Reshaping a nanobody against a polyisoprenoid-binding protein

The target is a polyisoprenoid-binding protein from an Actinomycetes bacterium: MTVQTLASDDIHTTASFAIRHSGVSDYRASFNDVHATLVTGDAPQLSGAVDVASLQVKNENLYGHLMSPEFFDAENHPQITFTSTGIQRGADGAVALEGDLTLRGVTQPVRATGTWSEVEADITGAPRIGIDLEAAIDRTAFGMAWNAPLAGGETVLGDDVALLVHVEFAAPAAA

The starting binder is a nanobody: DVQLQASGGGSVQAGGSLRLSCVASQNVSSFIVLGWYRQVPGSQRERVALIVKNPIFYAGSVEGRFTISRDNAKNSIYLQMNNLKPEDSAVYYCRAADTKQYWGQGTQVTVSS

A model of the two together, with the target as the first chain:
Amino acid sequence: MTVQTLASDDIHTTASFAIRHSGVSDYRASFNDVHATLVTGDAPQLSGAVDVASLQVKNENLYGHLMSPEFFDAENHPQITFTSTGIQRGADGAVALEGDLTLRGVTQPVRATGTWSEVEADITGAPRIGIDLEAAIDRTAFGMAWNAPLAGGETVLGDDVALLVHVEFAAPAAA
Amino acid sequence: DVQLQASGGGSVQAGGSLRLSCVASQNVSSFIVLGWYRQVPGSQRERVALIVKNPIFYAGSVEGRFTISRDNAKNSIYLQMNNLKPEDSAVYYCRAADTKQYWGQGTQVTVSS
């Protein structure tokens, strides 16, 4: 297997999350600035970084609260980073991934599953790799424990955060 | 070791509804990811609707029209598809994952204009 180091196609790379809100709905948001690197071969490696300030939130007060020390603490921790420690590819494009997620300056192991797709030629003629990953994390394990009580015993936020990632890499065309 | 049986596909006219079912051979409450994907020939499988622990994600093209749900007592997940469009035609696959991933065999949905 040829080893290549590929930078992500940032236009077609997305990272988003969802969290339970008020016990009845999901709040969802995405980051605009996501970059990943894939080292190919028999033992592939994936790493990535997300600029916290690129979070898409229309409400200015909510955005400011999310950037504060109660949440992302973006002034002190401007990036969320990930480094894989193991990637297993299976049948029908299945992929399982283990790695270290650093959020708010705290590093925790995370497991993700998803799909690994390859095409021989994209619209530009280049080979392309697409990876979809899903994971769940406990935000309180990263020190992100802000919450508030609501009437009826509910709280404003759940602790489990769902993560959805789509990343694409274009490889050099074969000679 | 875990088997998923997808069903409920079929042919409908645009604007119609279908409900997909997927029965697992094991407890679905133990999986981190439960969901539905779809694929047309010559394309990659795409996410349609997922439950990741508790939060739910929908592809933008189906939001407001499709609803994913689960029934832990029946070890099943469902996809209620309303206001179907011709572009929703695909083979729909259910998926369950934690450290391993399991896929159903697919069920064809065909929407005619």
């Amino acid at each position: 297997m040829t080893v290549q180091t590929l930078a992500s196609d940032d236009i077609h790379t997305t990272a988003s999350f969802a969290i339970r809100h008020s016990g009845v709905s999901d709040y969802r948001a995405s980051f605009n600035d996501v970059h990943a690197t894939l080292v190919t071969g028999d033992a592939p490696q994936l790493s990535g970084a997300v600029d916290v300030a690129s979070l898409q939130v229309k409400n200015e007060n909510l955005y400011g609260h999310l950037m504060s020390p109660e949440f992302f603490d973006a002034e002190n921790h401007p990036q969320i980073t990930f480094t894989s420690t193991g990637i297993q590819r299976g049948a029908d494009g299945a992929v399982a991934l283990e790695g270290d997620l650093t959020l708010r300056g705290v590093t925790q192991p995370v497991r993700a599953t998803g799909t690994w797709s390859e095409v021989e030629a994209d619209i530009t003629g280049a080979p392309r790799i697409g990876i979809d990953l899903e994971a769940a994390i406990d935000r309180t394990a990263f020190g992100m424990a802000w919450n508030a009580p609501l009437a009826g015993g509910e709280t404003v936020l759940g602790d489990d955060v769902a993560l959805l990632v789509h990343v694409e890499f274009a490889a050099p065309a074969a000679a | 070791d875990v088997q998923l049986q997808a069903s409920g596909g079929g042919s409908v006219q645009a604007g119609g509804s279908l409900r997909l079912s997927c029965v697992a051979s094991q407890n679905v409450s133990s999986f981190i990811v439960l969901g539905w994907y779809r694929q047309v020939p010559g394309s990659q499988r795409e996410r349609v609707a997922l439950i990741v622990k508790n939060p739910i994600f929908y592809a933008g093209s189906v939001e407001g029209r499709f609803t994913i749900s689960r029934d832990n007592a029946k070890n099943s997940i469902y996809l209620q598809m309303n206001n179907l469009k011709p572009e929703d035609s695909a083979v729909y696959y259910c998926r369950a994952a934690d450290t391993k991933q399991y896929w159903g065999q697919g069920t064809q949905v065909t929407v005619s204009s």

The site lies across the target's strands, where nonpolar Ala18, Ile19, Ala162 and Leu164 accompany polar or charged Arg111, Thr113, Glu134 and Asp160. Residues are numbered sequentially along each chain, not by an antibody scheme. Every structure and binding verdict here comes from computation, not experiment. Each variant is built on the best design so far, called the baseline, and compared with it.

1. In the binder's CDR2, Leu50 rests on target Glu134 and Leu164, and Phe57 on target Phe17, Ala18, Ala162 and Leu164. With leucine 50 to phenylalanine and phenylalanine 57 to arginine, is binding tightened or loosened? Greatly loosened, the prediction says. No reliable pose emerges. A charge on that nonpolar patch may be costly, though extra bulk at 50 could also contribute.

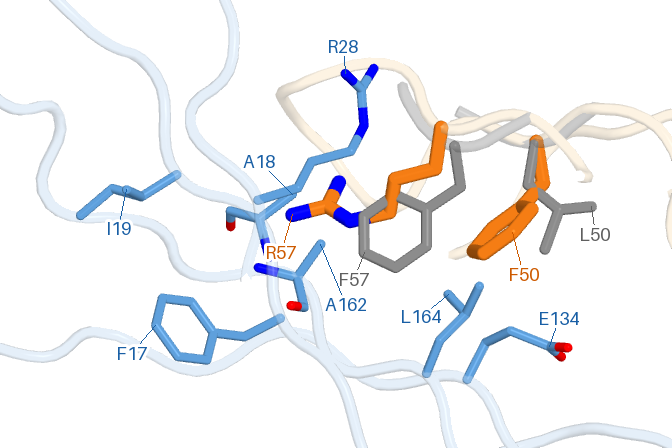
Leucine 50 to phenylalanine and phenylalanine 57 to arginine are overlaid on the baseline pose, with old side chains gray, new ones orange, and target residues, including Ala18 and Leu164, blue. In every panel, a dashed line is a polar contact in that particular model; the text follows the consensus of the predictions, so the two can differ.

2. Arg95, in the binder's CDR3, forms a salt bridge with target Glu134 and a hydrogen bond with target Thr113. How does arginine 95 to isoleucine change affinity? It is predicted to fall. The new contacts are uncertain, but a hydrocarbon side chain can supply neither interaction, which likely explains the drop.

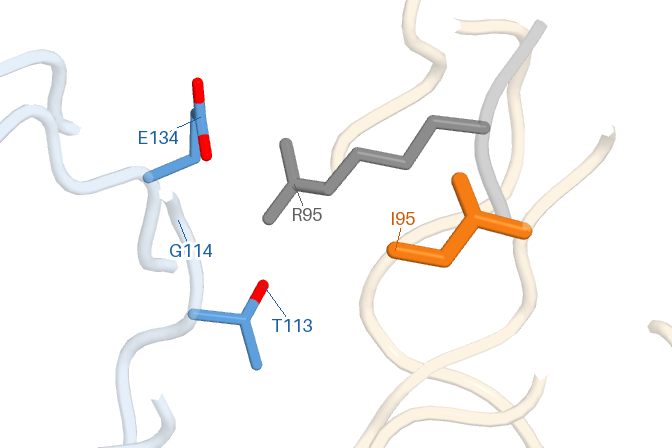
Arginine 95 to isoleucine appears beside target Thr113 and Glu134.

3. Binder Lys53 touches target Ala136 and pairs with the charge of target Asp160, while binder Phe57 covers the nonpolar patch. Is lysine 53 to tyrosine with phenylalanine 57 to valine a gain, a loss or a wash? A large predicted loss, with no dependable pose. Valine may be too small to replace the ring, although a salt bridge is removed too.

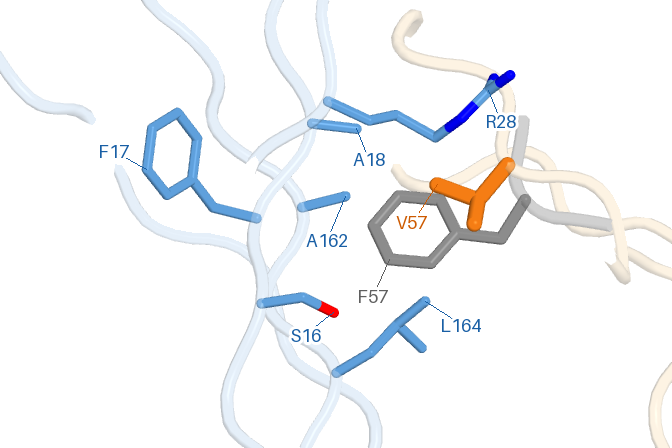
Phenylalanine 57 to valine appears with target Ala18, Ala162 and Leu164.

4. Binder Gln101 touches target Ala94 and Thr113 and hydrogen-bonds to the target backbone at Val95 and Gly114; binder Leu50 meets target Glu134 and Leu164. Does leucine 50 to lysine with glutamine 101 to glutamate improve binding? No, modelled binding is far worse, and the pose is unresolved. Either new charge may be hard to bury, and glutamate lacks glutamine's hydrogen-bond donor.

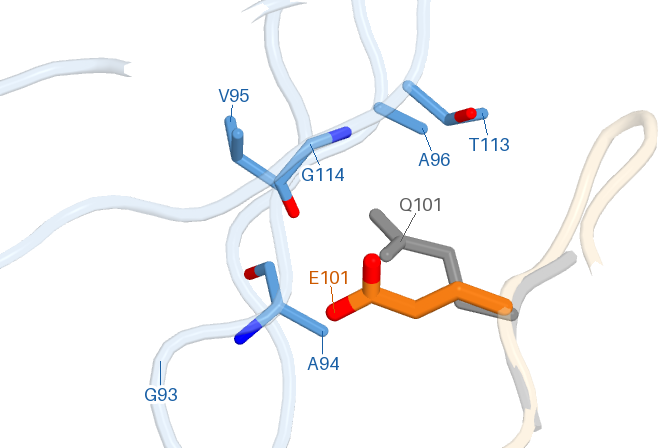
Glutamine 101 to glutamate is overlaid on the baseline pose near target Val95 and Gly114.

5. The backbone of binder Ile56 hydrogen-bonds to target Asp26 and Arg28, while binder Asp98 grazes target Thr113. Do isoleucine 56 to serine and aspartate 98 to threonine tighten or loosen binding? Seemingly neither, as computed, so the baseline stays. Ser56 keeps the Arg28 bond, Thr98 remains peripheral, and binder Arg47 loses its bonds to the target backbone. Position 56 may tolerate the change because it interacts through its backbone.

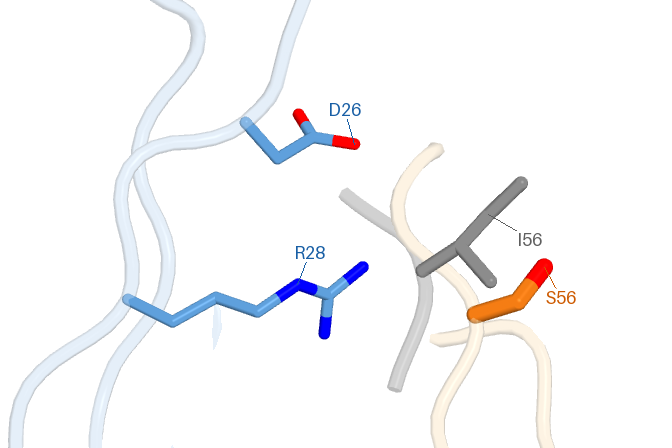
Isoleucine 56 to serine appears with target Asp26 and Arg28.

6. Binder Phe57 lies on the nonpolar patch, and binder Arg95 engages target Thr113 and Glu134. What do phenylalanine 57 to threonine and arginine 95 to glutamine do to affinity? They lower it sharply in the prediction. No trustworthy pose results, plausibly because ring packing and a charge pair disappear together.

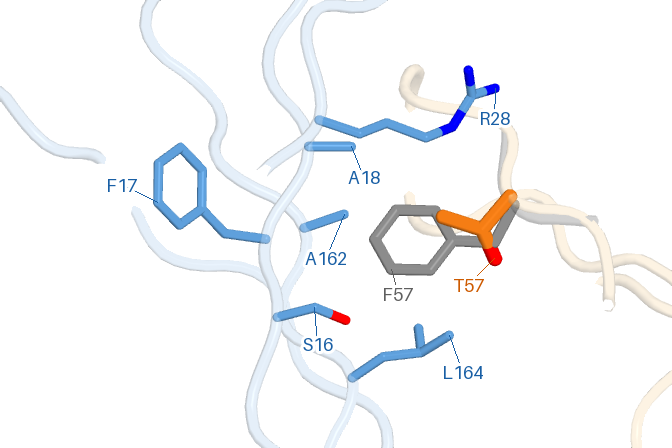
Phenylalanine 57 to threonine is overlaid on the baseline pose near target Ala18 and Leu164.

7. Ile32, in the binder's CDR1, only brushes target Ala136. Isoleucine 32 to arginine: gain, loss or wash? A large computed loss. The binder cannot be placed reliably, but a long, positive side chain might crowd the interface or repel nearby target Arg111.

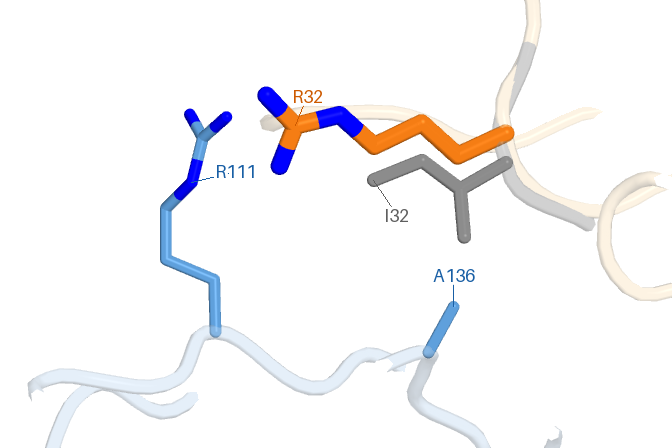
Isoleucine 32 to arginine is overlaid on the baseline pose beside target Arg111 and Ala136.

8. Binder Pro55, in CDR2, sits against target Ala18, Ile19 and Ala162. Does proline 55 to leucine improve binding? Yes, predicted binding improves, and this variant becomes the baseline. Leu55 keeps those partners and adds target Arg20, Asp160 and Val161, suggesting that a longer nonpolar side chain covers surface that proline cannot reach.

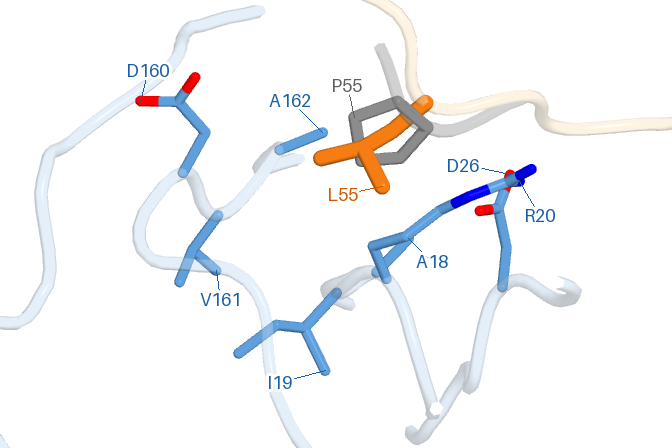
Proline 55 to leucine appears among target Ala18, Ile19, Arg20 and Ala162.

9. In this baseline, binder Ile32 and Ala97 make only glancing contact with target Ala136 and Thr113, respectively. With isoleucine 32 to aspartate and alanine 97 to leucine, is binding tighter or looser? Looser, by the look of the model. Asp32 forms a salt bridge with target Arg111 and Leu97 leans on Thr113, but framework contacts shift, and binder Arg47 loses its salt bridge to target Asp132. The new contacts may not repay that rearrangement or the cost of stripping water from aspartate.

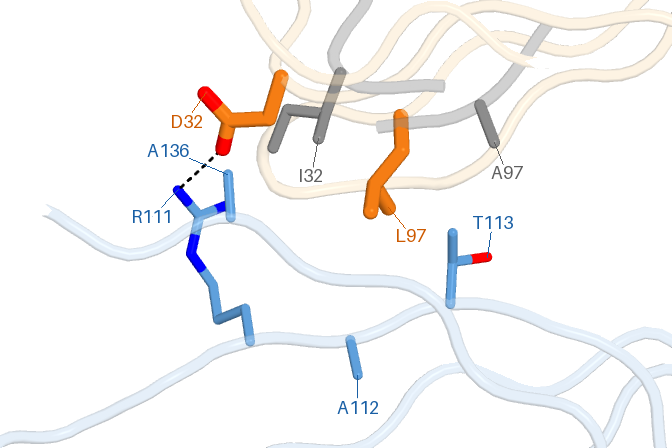
Isoleucine 32 to aspartate and alanine 97 to leucine appear with target Arg111 and Thr113.

10. Binder Val52 contacts target Glu134 and Ala162, while binder Asn54 hardly reaches target Asp26. How do valine 52 to isoleucine and asparagine 54 to threonine change affinity? It is expected to stay about level, and neither is kept. Ile52 adds target Ala136 and Thr54 stays marginal, while some CDR3 packing lapses, perhaps cancelling any benefit.

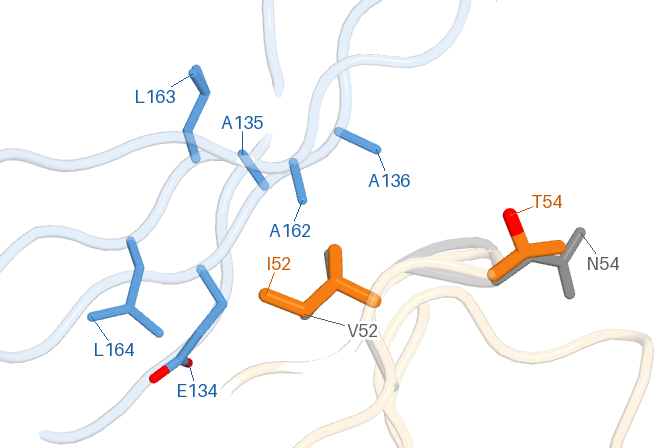
Valine 52 to isoleucine and asparagine 54 to threonine appear with target Glu134, Ala136 and Ala162.

11. Binder Val33 skims target Thr113 and Glu134, and binder Ile56 bonds through its backbone to target Asp26 and Arg28. Is valine 33 to serine with isoleucine 56 to threonine a gain, a loss or a wash? A predicted gain, and both enter the baseline. Ser33 hydrogen-bonds to Glu134, Thr56 adds a hydrogen bond to Asp26, and binder Ile32 settles against target Arg111, Ala112 and Thr113. Small hydroxyl groups seem to suit these carboxylates, though neither substitution can be credited alone.

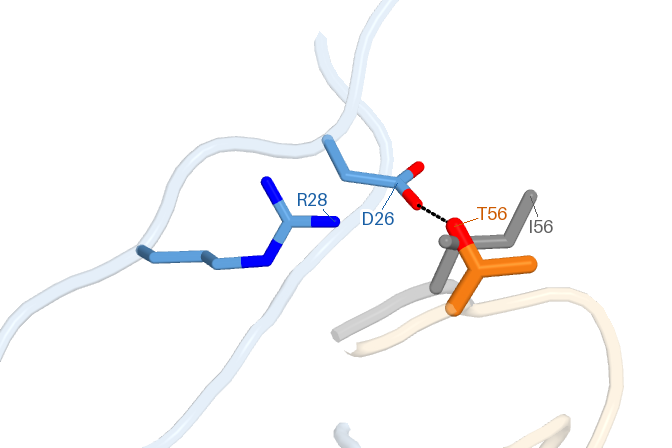
Isoleucine 56 to threonine appears beside target Asp26 and Arg28.

12. Binder Ser33 now bonds to target Glu134, and the backbone of binder Asp98 to target Thr113. Does serine 33 to arginine with aspartate 98 to glutamine improve binding? No, computed binding is much worse, with no credible pose. Arginine may not fit where serine does, despite the nearby acid, and removing a negative charge near target Arg111 could also hurt.

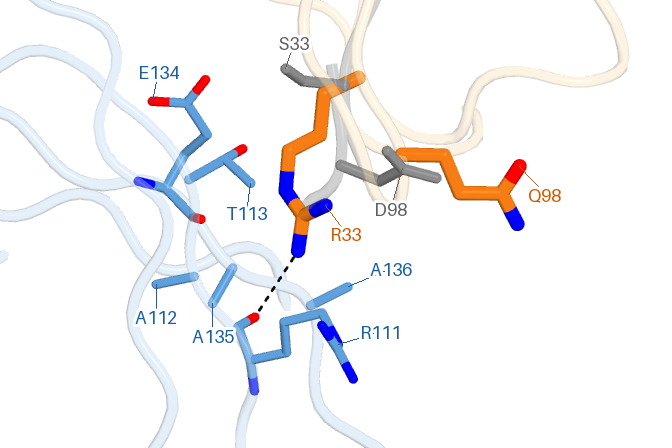
Serine 33 to arginine and aspartate 98 to glutamine appear with target Arg111, Thr113 and Glu134.

13. Binder Lys53 lies against target Ala136 and Asp160. Does lysine 53 to serine tighten or loosen binding? Apparently neither, in the model, so lysine stays. Ser53 still touches Asp160. Lysine makes no salt bridge in this baseline, so there may be little to lose.

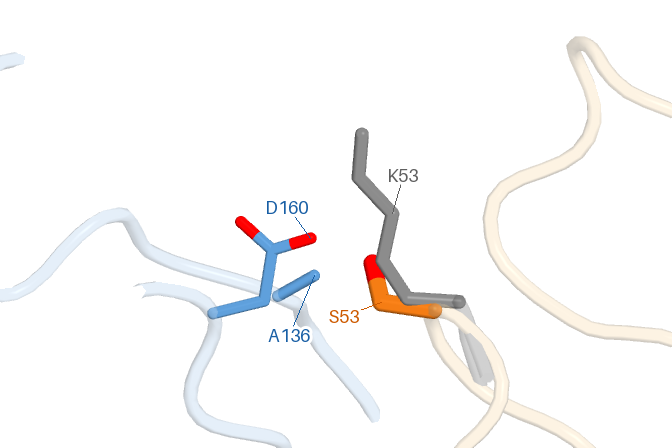
Lysine 53 to serine appears beside target Ala136 and Asp160.

14. Binder Val52 meets target Glu134, Ala136 and Ala162; binder Leu55 meets target Ala18, Ile19, Arg20, Asp26, Val161 and Ala162. How do valine 52 to isoleucine and leucine 55 to phenylalanine change affinity? They raise predicted affinity, and both are carried forward. Ile52 trades target Ala136 for Leu164, Phe55 trades target Val161 for Asp160, and binder Asp98 gains a salt bridge to target Arg111. The broad ring may matter more, since Ile52 was part of a neutral pair earlier, but no variant isolates it.

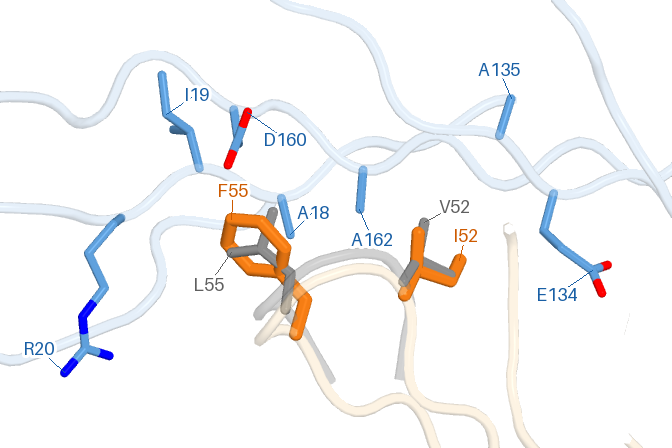
Valine 52 to isoleucine and leucine 55 to phenylalanine appear with target Ile19, Arg20, Glu134 and Ala162.

15. Binder Ile32 nestles against target Arg111, Ala112, Thr113 and Glu134, while binder Leu50 now only grazes target Glu134 and Leu164. Isoleucine 32 to asparagine with leucine 50 to asparagine: gain, loss or wash? A heavy predicted loss. With the pose uncertain, contacts cannot explain it, though polar amides are probably poor replacements for nonpolar packing.

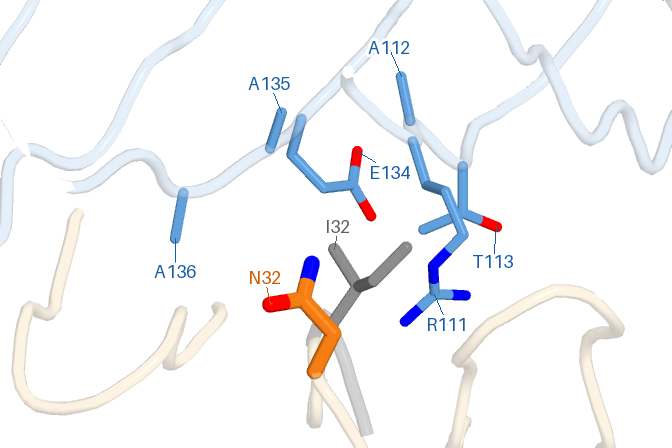
Isoleucine 32 to asparagine is overlaid on the baseline pose near target Arg111, Thr113 and Glu134.

The best design is variant 14, which carries Ser33, Ile52, Phe55 and Thr56 and is predicted to bind far better than the start: DVQLQASGGGSVQAGGSLRLSCVASQNVSSFISLGWYRQVPGSQRERVALIIKNFTFYAGSVEGRFTISRDNAKNSIYLQMNNLKPEDSAVYYCRAADTKQYWGQGTQVTVSS

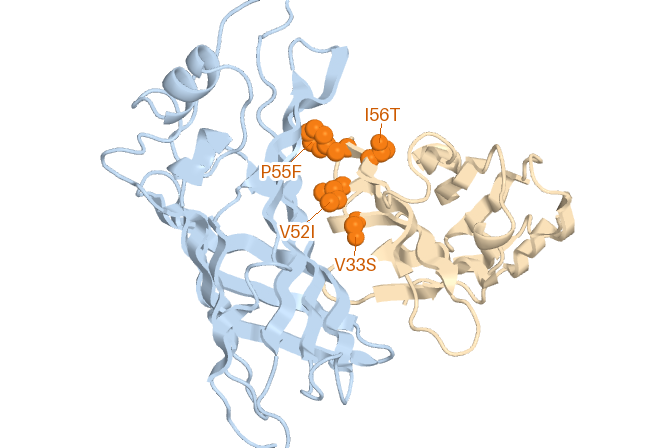
The final complex shows the target in pale blue and the binder in pale orange, with substituted side chains as orange spheres.

The predictions favor a binder that covers the target's Ala18, Ile19, Ala162 and Leu164 with large nonpolar side chains: phenylalanine at 55 and 57, alongside isoleucine at 52. At target Glu134 they favor arginine at binder position 95 and, less certainly, a small hydroxyl at 33. Binder Ile32, Asp98 and Gln101 engage the target strand from Arg111 to Gly114, while positions 53 and 56 tolerate small polar residues.

The predictions disfavor removing Arg95 or placing arginine at 32. Variants that replace Phe57 or Leu50, make 32 polar, or put arginine at 33 or glutamate at 101 also fare poorly, though those substitutions come in pairs that leave the blame uncertain.